Interviewer: The target is a polyketide cyclase from Actinomycetes, possibly a single domain of it: MHLFECEAIFEAEPAAVWAVWTDVARWHEWDVSKEIARLDGPFQPGVSGWAKQRGTLGGSFTITVVEAGRRWVTECPMPMGKVIFDHVLEPVAGGRVRVVKKVDVEGGSAPLLRLLAPRMRREITESLAALESQVS

The starting binder is this nanobody: QVQLVEYGGGSVQAGGYLRLSCVASGSTSGILVMGWYRQAPGKERELVASISDAGATHYADSVKGRFTISRDNAKNTVYLQMNSLKPEDTAVYYCAAFAFIRGFELYWGQGTQVTVSS

The predicted pose of the binder on its target:
């Protein structure tokens, strides 16, 4: 079940955004919403990590897809369900990049998880703005 | 821990109405979403309606326009007003709470029977 997506166009090269976005261990340095972030191995499918939002949510995630420089997907387990985050970089004219984060939910708890969408949208919107500041 | 107790189930003729309530106790400040699921004999449990702590609602297509979910935060209670009841609405109705306490958790009530006779 698709919930929403957030996007922005950055005045930056796709490779610069990729380098910052996929450096999980440094998320807490630029994403003001992150208190803790770690990846328990190399950045590749099957590798798990953990991240905690400031003041509220923390949890594990697993990388399920990596298309180097273009796309990566994570899954976060939930009771009777999961949240899927799809991260996309699309080059656009003028040496810019379209940066997209898509959110899907699955499983028996998906109907309840969909009502968390406004909170998730706010957090992701703030995260994308912080990412833009890092690469611009 | 969260405890959920349902009230208000029973038997009614088609076209009638019932009001269910679900009272939450325990670590209720961690509850993010509450809702009602139902399970008819031989069928899978399905969502009926849900409401977030911010008051956003969602309804299954089969109950839209007939059922209304609401909440009273002071009483930690969620209500399901069921109007224009049909025999197809016959099921055990379960309250559910999706919470973040020590992590994400999903709690269920014991269920209350709703029977709609034609």
């Amino acid at each position: 079940m698709h919930l929403f997506e957030c996007e922005a166009i950055f005045e930056a090269e796709p490779a610069a955004v990729w380098a910052v976005w996929t450096d999980v261990a440094r998320w807490h340095e630029w994403d003001v919403s992150k208190e803790i972030a770690r990846l328990d191995g190399p950045f590749q499918p099957g590798v798990s990590g953990w991240a905690k939002q400031r003041g509220t949510l923390g949890g594990s995630f697993t990388i399920t897809v990596v298309e180097a420089g273009r796309r990566w997907v994570t899954e976060c387990p939930m009771p009777m369900g999961k949240v899927i985050f799809d991260h996309v970089l699309e080059p656009v004219a003028g040496g810019r990049v379209r940066v997209v984060k898509k959110v899907d939910v699955e499983g028996g708890s998906a109907p309840l998880l969909r009502l968390l969408a406004p909170r998730m949208r706010r957090e992701i919107t703030e995260s994308l703005a912080a990412l833009e500041s890092q690469v611009s | 821990q969260v405890q959920l107790v349902e009230y208000g189930g029973g038997s009614v003729q088609a076209g009638g109405y019932l009001r269910l309530s679900c009272v939450a106790s325990g670590s209720t400040s961690g509850i993010l979403v509450m809702g009602w699921y139902r399970q008819a004999p031989g069928k899978e449990r399905e969502l009926v309606a849900s409401i977030s702590d911010a008051g956003a609602t969602h309804y299954a297509d089969s109950v839209k326009g007939r059922f209304t979910i609401s909440r009273d935060n002071a009483k930690n209670t969620v209500y399901l007003q069921m109007n224009s009841l049909k025999p197809e609405d016959t099921a055990v109705y379960y309250c559910a709470a999706f919470a973040f306490i020590r992590g994400f958790e999903l709690y269920w009530g014991q269920g209350t029977q709703v029977t709609v006779s034609s």

With residues numbered sequentially along each chain, rather than by an antibody scheme, where does it sit?

Designer: Against a largely hydrophobic patch. The target supplies a helical stretch from Pro111 to Leu116, a loop bearing Pro79 and Met80, and nearby Leu57 and Met78. The nanobody meets the helix with Leu32 and Val33 of CDR1, Ser52 and His58 of CDR2, and framework residues Tyr37 and Leu47. In CDR3, Phe98 spans helix and loop, while Phe100, Phe104 and Leu106 cover the rest. All structures and outcomes here are predictions, with no measured affinities behind them.

Interviewer: What does F98L do?

Designer: The modelled interface improves. The binder's Phe98 touches the target's Met78, Pro79, Leu112, Leu113 and Leu116, whereas leucine keeps only Leu112. Contacts alone don't explain the gain, though a smaller hydrophobic side chain may fit more comfortably between helix and loop. This variant becomes the baseline.

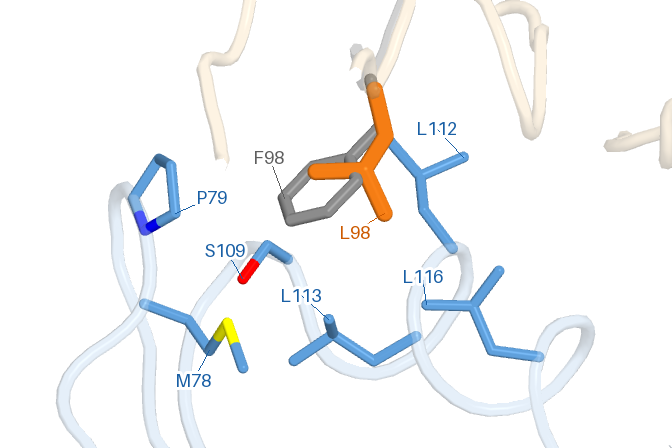
F98L with the old side chain in gray, the new one in orange, and target residues Met78, Pro79, Ser109, Leu112, Leu113 and Leu116 in blue. In every panel, a dashed line is a polar contact in that particular model; a bond that most other predictions lack is treated as absent in the text.

Interviewer: And S50D, in CDR2?

Designer: Computed binding goes down sharply. Ser50 only grazes the target's Pro111, Leu112 and Leu115. Aspartate presses against both leucines, which offer nothing to compensate its charge. Elsewhere, the binder's Leu98 gains the target's Met78, but Leu106 loses Met80. The spot probably suits a small, uncharged residue, and serine stays.

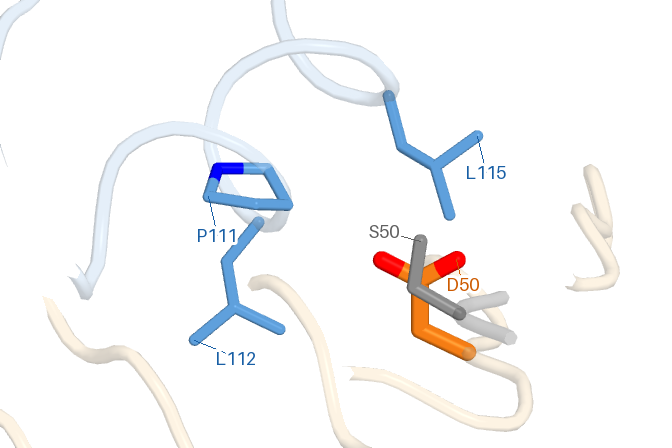
S50D beside the target's Pro111, Leu112 and Leu115.

Interviewer: What about L98V+R102L?

Designer: The pair is predicted to impair binding severely, and no reliable pose emerges. In the baseline, Leu98 rests on the target's Leu112, while Arg102 has no consistent partner. Valine may be too short, or losing arginine may disturb CDR3, but the effects can't be separated. Neither mutation is kept.

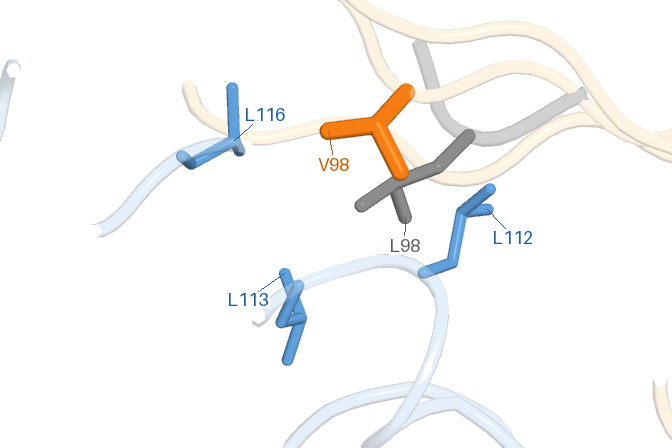
L98V with the target's Leu112, Leu113 and Leu116.

Interviewer: How does A54E fare?

Designer: It comes out behind in the prediction. Ala54 makes no lasting contact, and glutamate forms salt bridges with the target's Arg119 and Arg122. The binder's Phe100 also gains Gly58, and Phe104 gains Leu113. However, Tyr37 loses its hydrogen bond to the backbone of the target's Gly108, and Leu106 leaves Met80. Those losses may outweigh the charge pairing, and the baseline stands.

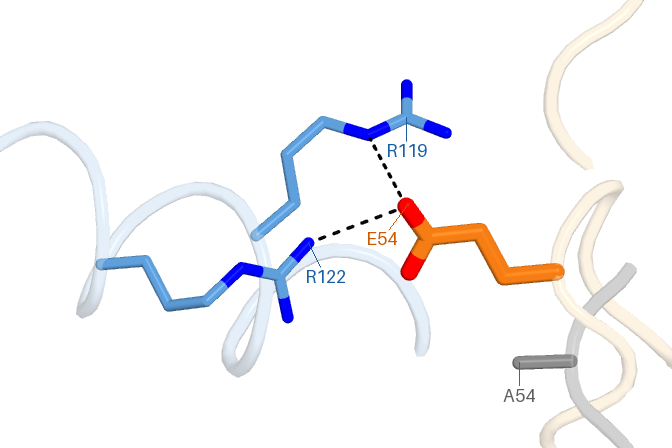
A54E with the target's Arg119 and Arg122.

Interviewer: What happens with I101L, in CDR3?

Designer: The modelled interface deteriorates markedly. Ile101 has no stable contact, and leucine merely brushes the target's Leu57. Its neighbours shift, though: Phe100 loses Leu57, and Phe104 trades Pro79 for Leu113 on the target. Isoleucine branches close to the backbone and may help hold CDR3 in shape, so it is retained.

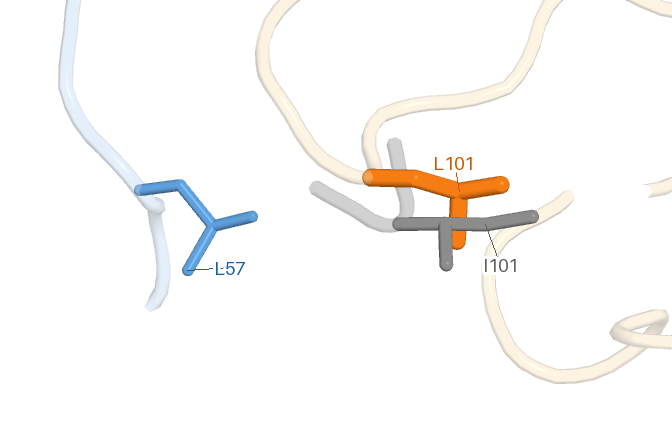
I101L near the target's Leu57.

Interviewer: And next door, F100T?

Designer: That is predicted to be deleterious. Phe100 lies against the target's Thr56 and Leu57, while threonine reaches only Leu57. A broad aromatic ring presumably covers this surface better than a short, partly polar side chain. Phenylalanine stays.

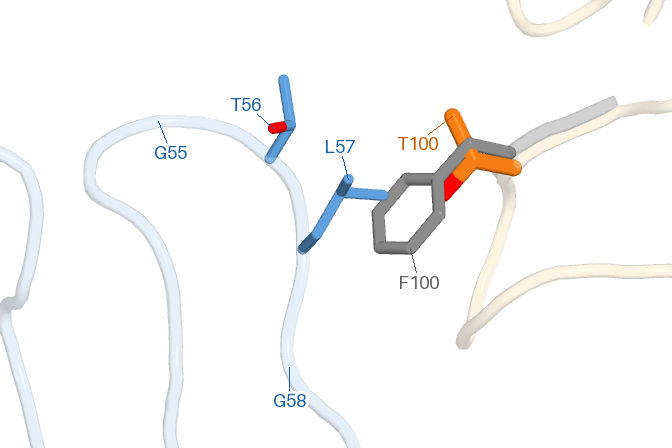
F100T beside target residues Gly55, Thr56, Leu57 and Gly58.

Interviewer: What does V33A do in CDR1?

Designer: Computed binding drops. Val33 nestles among the target's Leu112, Leu115 and Leu116, and alanine holds on to Leu112 alone. Removing valine's methyl groups likely leaves a gap against the hydrophobic face of the helix. The baseline keeps valine.

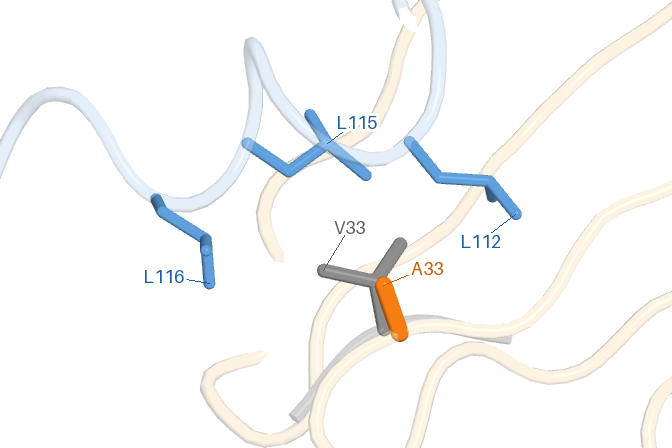
V33A facing the target's Leu112, Leu115 and Leu116.

Interviewer: How about S50N+F100R?

Designer: This variant falls far behind in the prediction, with no trustworthy pose to inspect. Asparagine adds polar bulk where Ser50 skims the target helix, and arginine puts a charge where Phe100 meets the target's Thr56 and Leu57. Either could be responsible, and both are discarded.

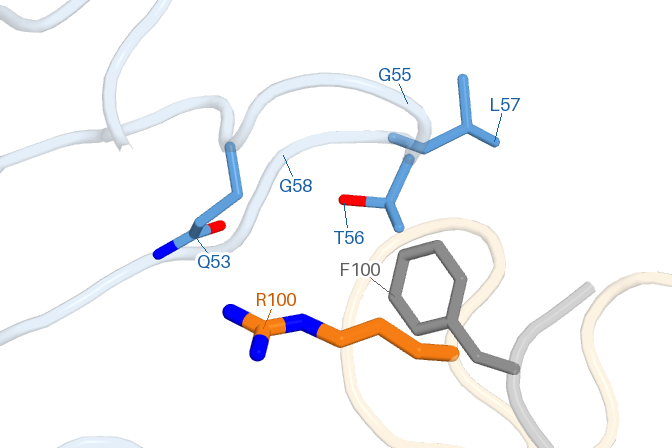
F100R with target residues Gln53, Gly55, Thr56, Leu57 and Gly58.

Interviewer: And F100P?

Designer: It is predicted to be strongly deleterious. Proline keeps the target's Thr56 but gives up Leu57. The binder's Leu32 picks up Thr56, and Phe104 again swaps Pro79 for Leu113. Besides removing the aromatic surface, proline restricts the backbone, which may distort CDR3. Phe100 remains.

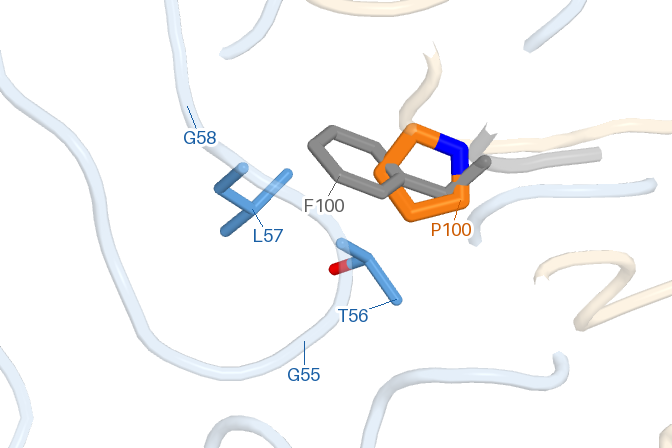
F100P beside target residues Gly55, Thr56, Leu57 and Gly58.

Interviewer: What comes of I51L+A56Y, both in CDR2?

Designer: Together they are predicted to improve binding. Position 51 only just reaches the target's Leu115 with either side chain. Ala56 also grazes Leu115, but tyrosine lies against Pro118, further along the target helix. Aromatic rings often stack well on proline, which makes that a plausible explanation, although neither mutation is tested alone. Both enter the baseline.

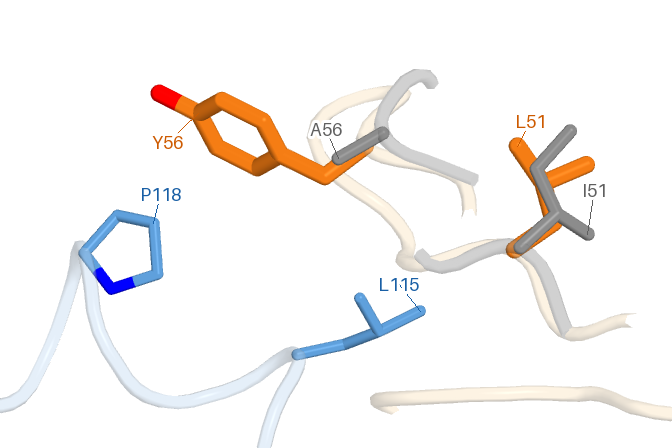
I51L+A56Y with the target's Leu115 and Pro118.

Interviewer: What about L98F+F104L?

Designer: Computed binding falls steeply. In this baseline Leu98 touches the target's Pro79 and Leu112, and phenylalanine adds Ser109 and Leu113. Meanwhile Phe104 covers the target's Leu57, Met78 and Pro79, but leucine retains only Leu57. Crowding at 98 would fit the earlier result there, and lost coverage at 104 may add to the cost. The pair is dropped.

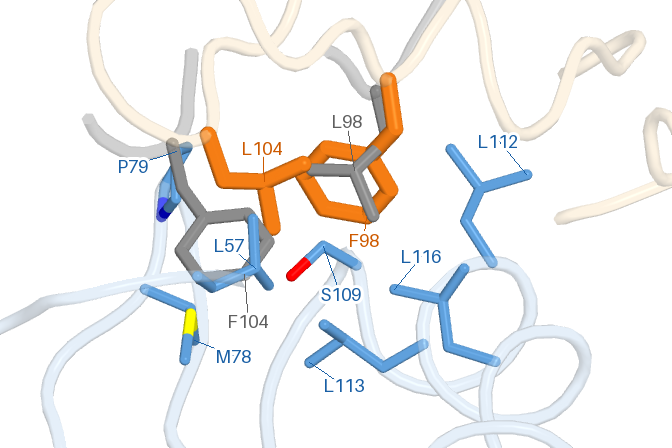
L98F+F104L among target residues Leu57, Met78, Pro79, Ser109, Leu112, Leu113 and Leu116.

Interviewer: And S52V?

Designer: It is predicted to impair binding badly, and the complex can no longer be placed with confidence. Ser52 sits directly against the target's Leu115. A branched side chain may not fit there, or the serine hydroxyl may support the CDR2 turn, but without a dependable pose both are guesses. Serine stays.

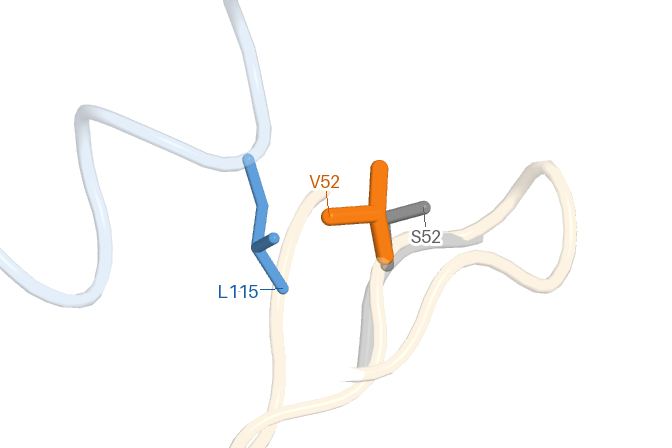
S52V near the target's Leu115, with the variant laid onto the earlier design's pose.

Interviewer: What does A54E do on the present baseline?

Designer: Here it comes out ahead in the prediction. Glutamate again replaces an unengaged alanine and pairs with the target's Arg119 and Arg122, this time with no contacts lost elsewhere. The only difference in sequence from the earlier attempt is I51L+A56Y, which may steady CDR2 so that the salt bridges form without disrupting the rest. A mutation's value can depend on its neighbours. Glu54 joins the baseline.

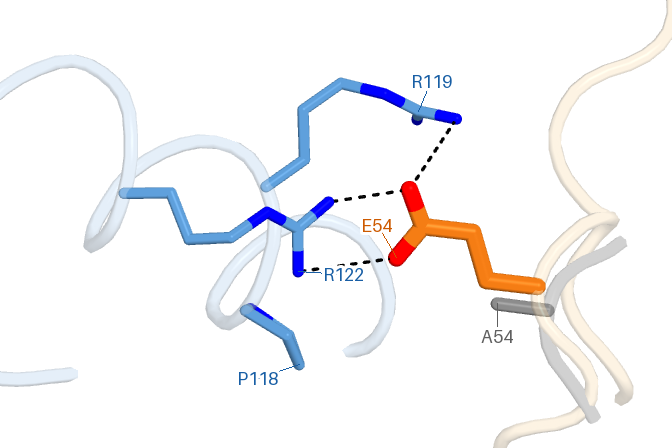
A54E with the target's Pro118, Arg119 and Arg122.

Interviewer: How does S50P turn out?

Designer: The modelled interface deteriorates greatly. Proline makes firmer contact than serine with the target's Leu112 and Leu115, and the binder's His58 and Phe100 gain Leu115 and Thr56, respectively. But Leu32 loses the target's Leu57, and the hydrogen bonds from Tyr37 to Gly108 and from His58 to Arg114 both disappear. As with aspartate, pressing harder here seems to unsettle other contacts, so charge is probably not the whole problem. Ser50 is kept.

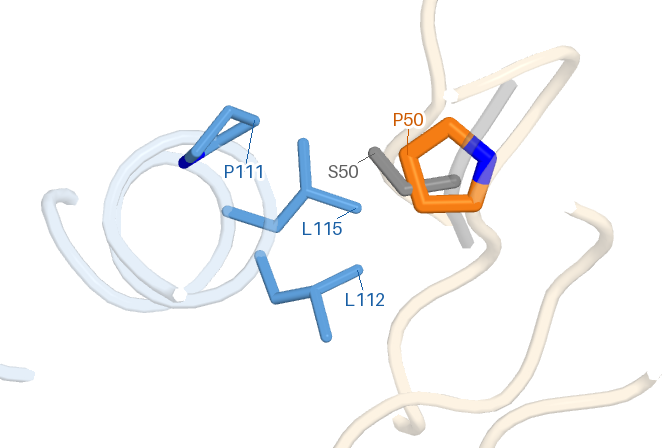
S50P beside the target's Pro111, Leu112 and Leu115.

Interviewer: And D53R+Y56H?

Designer: Computed binding goes down. The binder's Asp53 has a salt bridge to the target's Arg119, whereas arginine finds no regular partner, and Glu54 loses its bridge to Arg122. Histidine still touches the target's Pro118, as tyrosine does. A positive charge facing arginines is a likely cost, though the smaller ring could contribute too. Neither is carried forward.

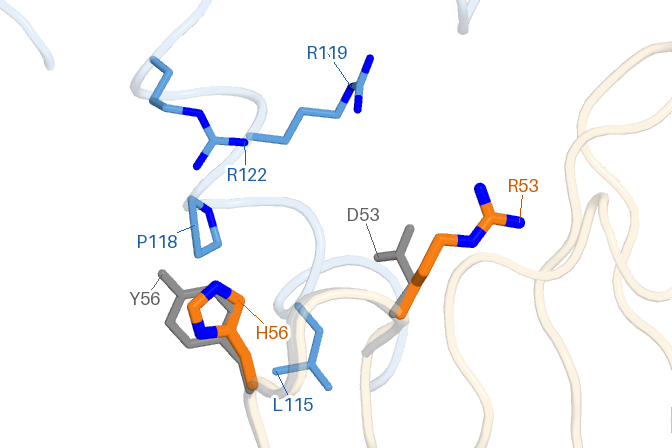
D53R+Y56H with the target's Leu115, Pro118, Arg119 and Arg122.

Interviewer: What about H58E+L106Y?

Designer: That combination is predicted to be deleterious. Glutamate replaces the hydrogen bond between His58 and the target's Arg114 with a salt bridge. Tyrosine keeps Leu106's contacts with the target's Pro79 and Met80 and adds Ser109 and Leu112, while the binder's Leu98 gains Leu113. Yet Tyr37 loses its hydrogen bond to the target's Gly108. The bulkier tyrosine may intrude on it, but the pair doesn't let us assign blame. The baseline is unchanged.

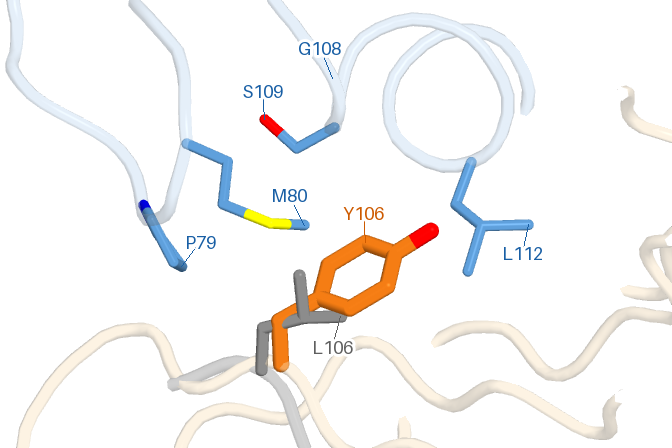
L106Y with target residues Pro79, Met80, Gly108, Ser109 and Leu112.

Interviewer: What does F104Y change?

Designer: It is predicted to be essentially neutral. Tyrosine covers the target's Leu57, Met78 and Pro79 just as phenylalanine does. The ring appears to do the work, with the hydroxyl tolerated but adding nothing evident. Phe104 stays.

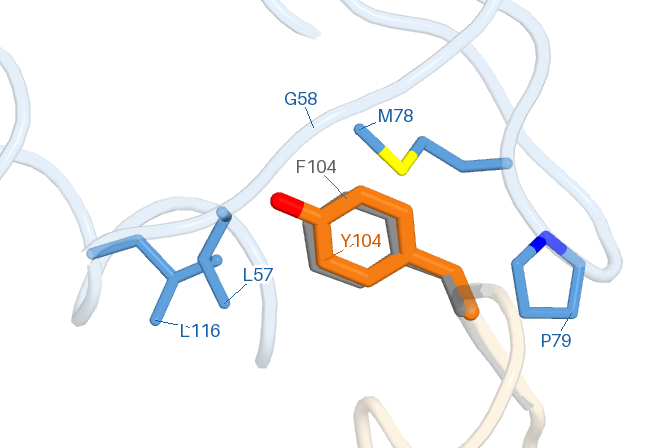
F104Y among target residues Leu57, Gly58, Met78, Pro79 and Leu116.

Interviewer: And Y56R?

Designer: The variant comes out behind in the prediction. Arginine still touches the target's Pro118, so lost contact isn't the explanation. A flexible chain may cover proline less well than a ring, and it brings positive charge near the target's arginines. Tyrosine is retained.

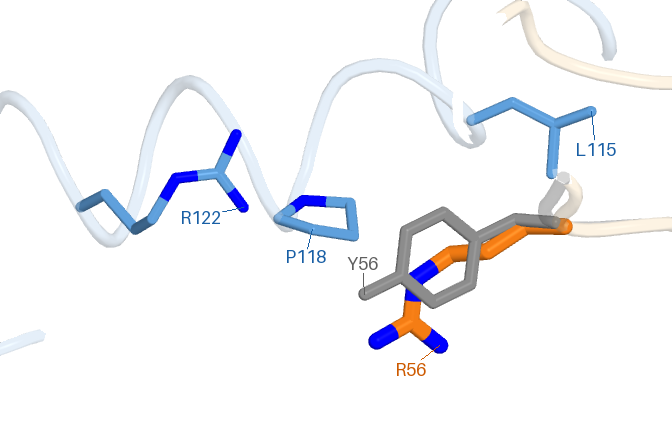
Y56R with the target's Leu115, Pro118 and Arg122.

Interviewer: Which design is best overall?

Designer: The one carrying I51L+A54E+A56Y+F98L, which is far ahead of the start in predicted binding and has a confidently modelled interface.

Its sequence is: QVQLVEYGGGSVQAGGYLRLSCVASGSTSGILVMGWYRQAPGKERELVASLSDEGYTHYADSVKGRFTISRDNAKNTVYLQMNSLKPEDTAVYYCAALAFIRGFELYWGQGTQVTVSS

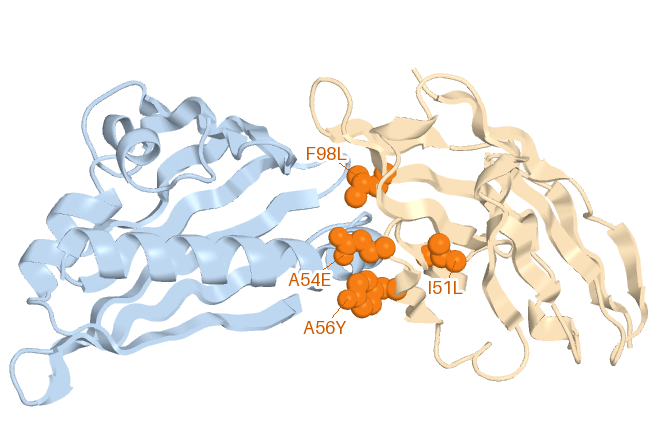
The whole final complex, with the target in pale blue, the binder in pale orange, and side chains that differ from the start as orange spheres.

Interviewer: So what does this target want from a binder?

Designer: The predictions favor a closely fitted hydrophobic centre. On the binder, that means Val33 against the helix leucines, leucine rather than phenylalanine at 98, and aromatic rings at 100 and 104 over the target's Leu57, Met78 and Pro79. Leu32, Leu47 and Leu106 complete that surface.

Around it, they favor tyrosine at 56, alongside Leu51, to meet the target's Pro118. With that pair in place, acidic residues at 53 and 54 suit the target's Arg119 and Arg122. The hydrogen bonds from the binder's Tyr37 to the Gly108 backbone and from His58 to Arg114 look worth preserving.

They disfavor replacing the small serines at 50 and 52, shrinking 33 or 100, altering Ile101, or placing positive charge near the target's arginines. Above all, they favor new contacts that leave the existing ones intact.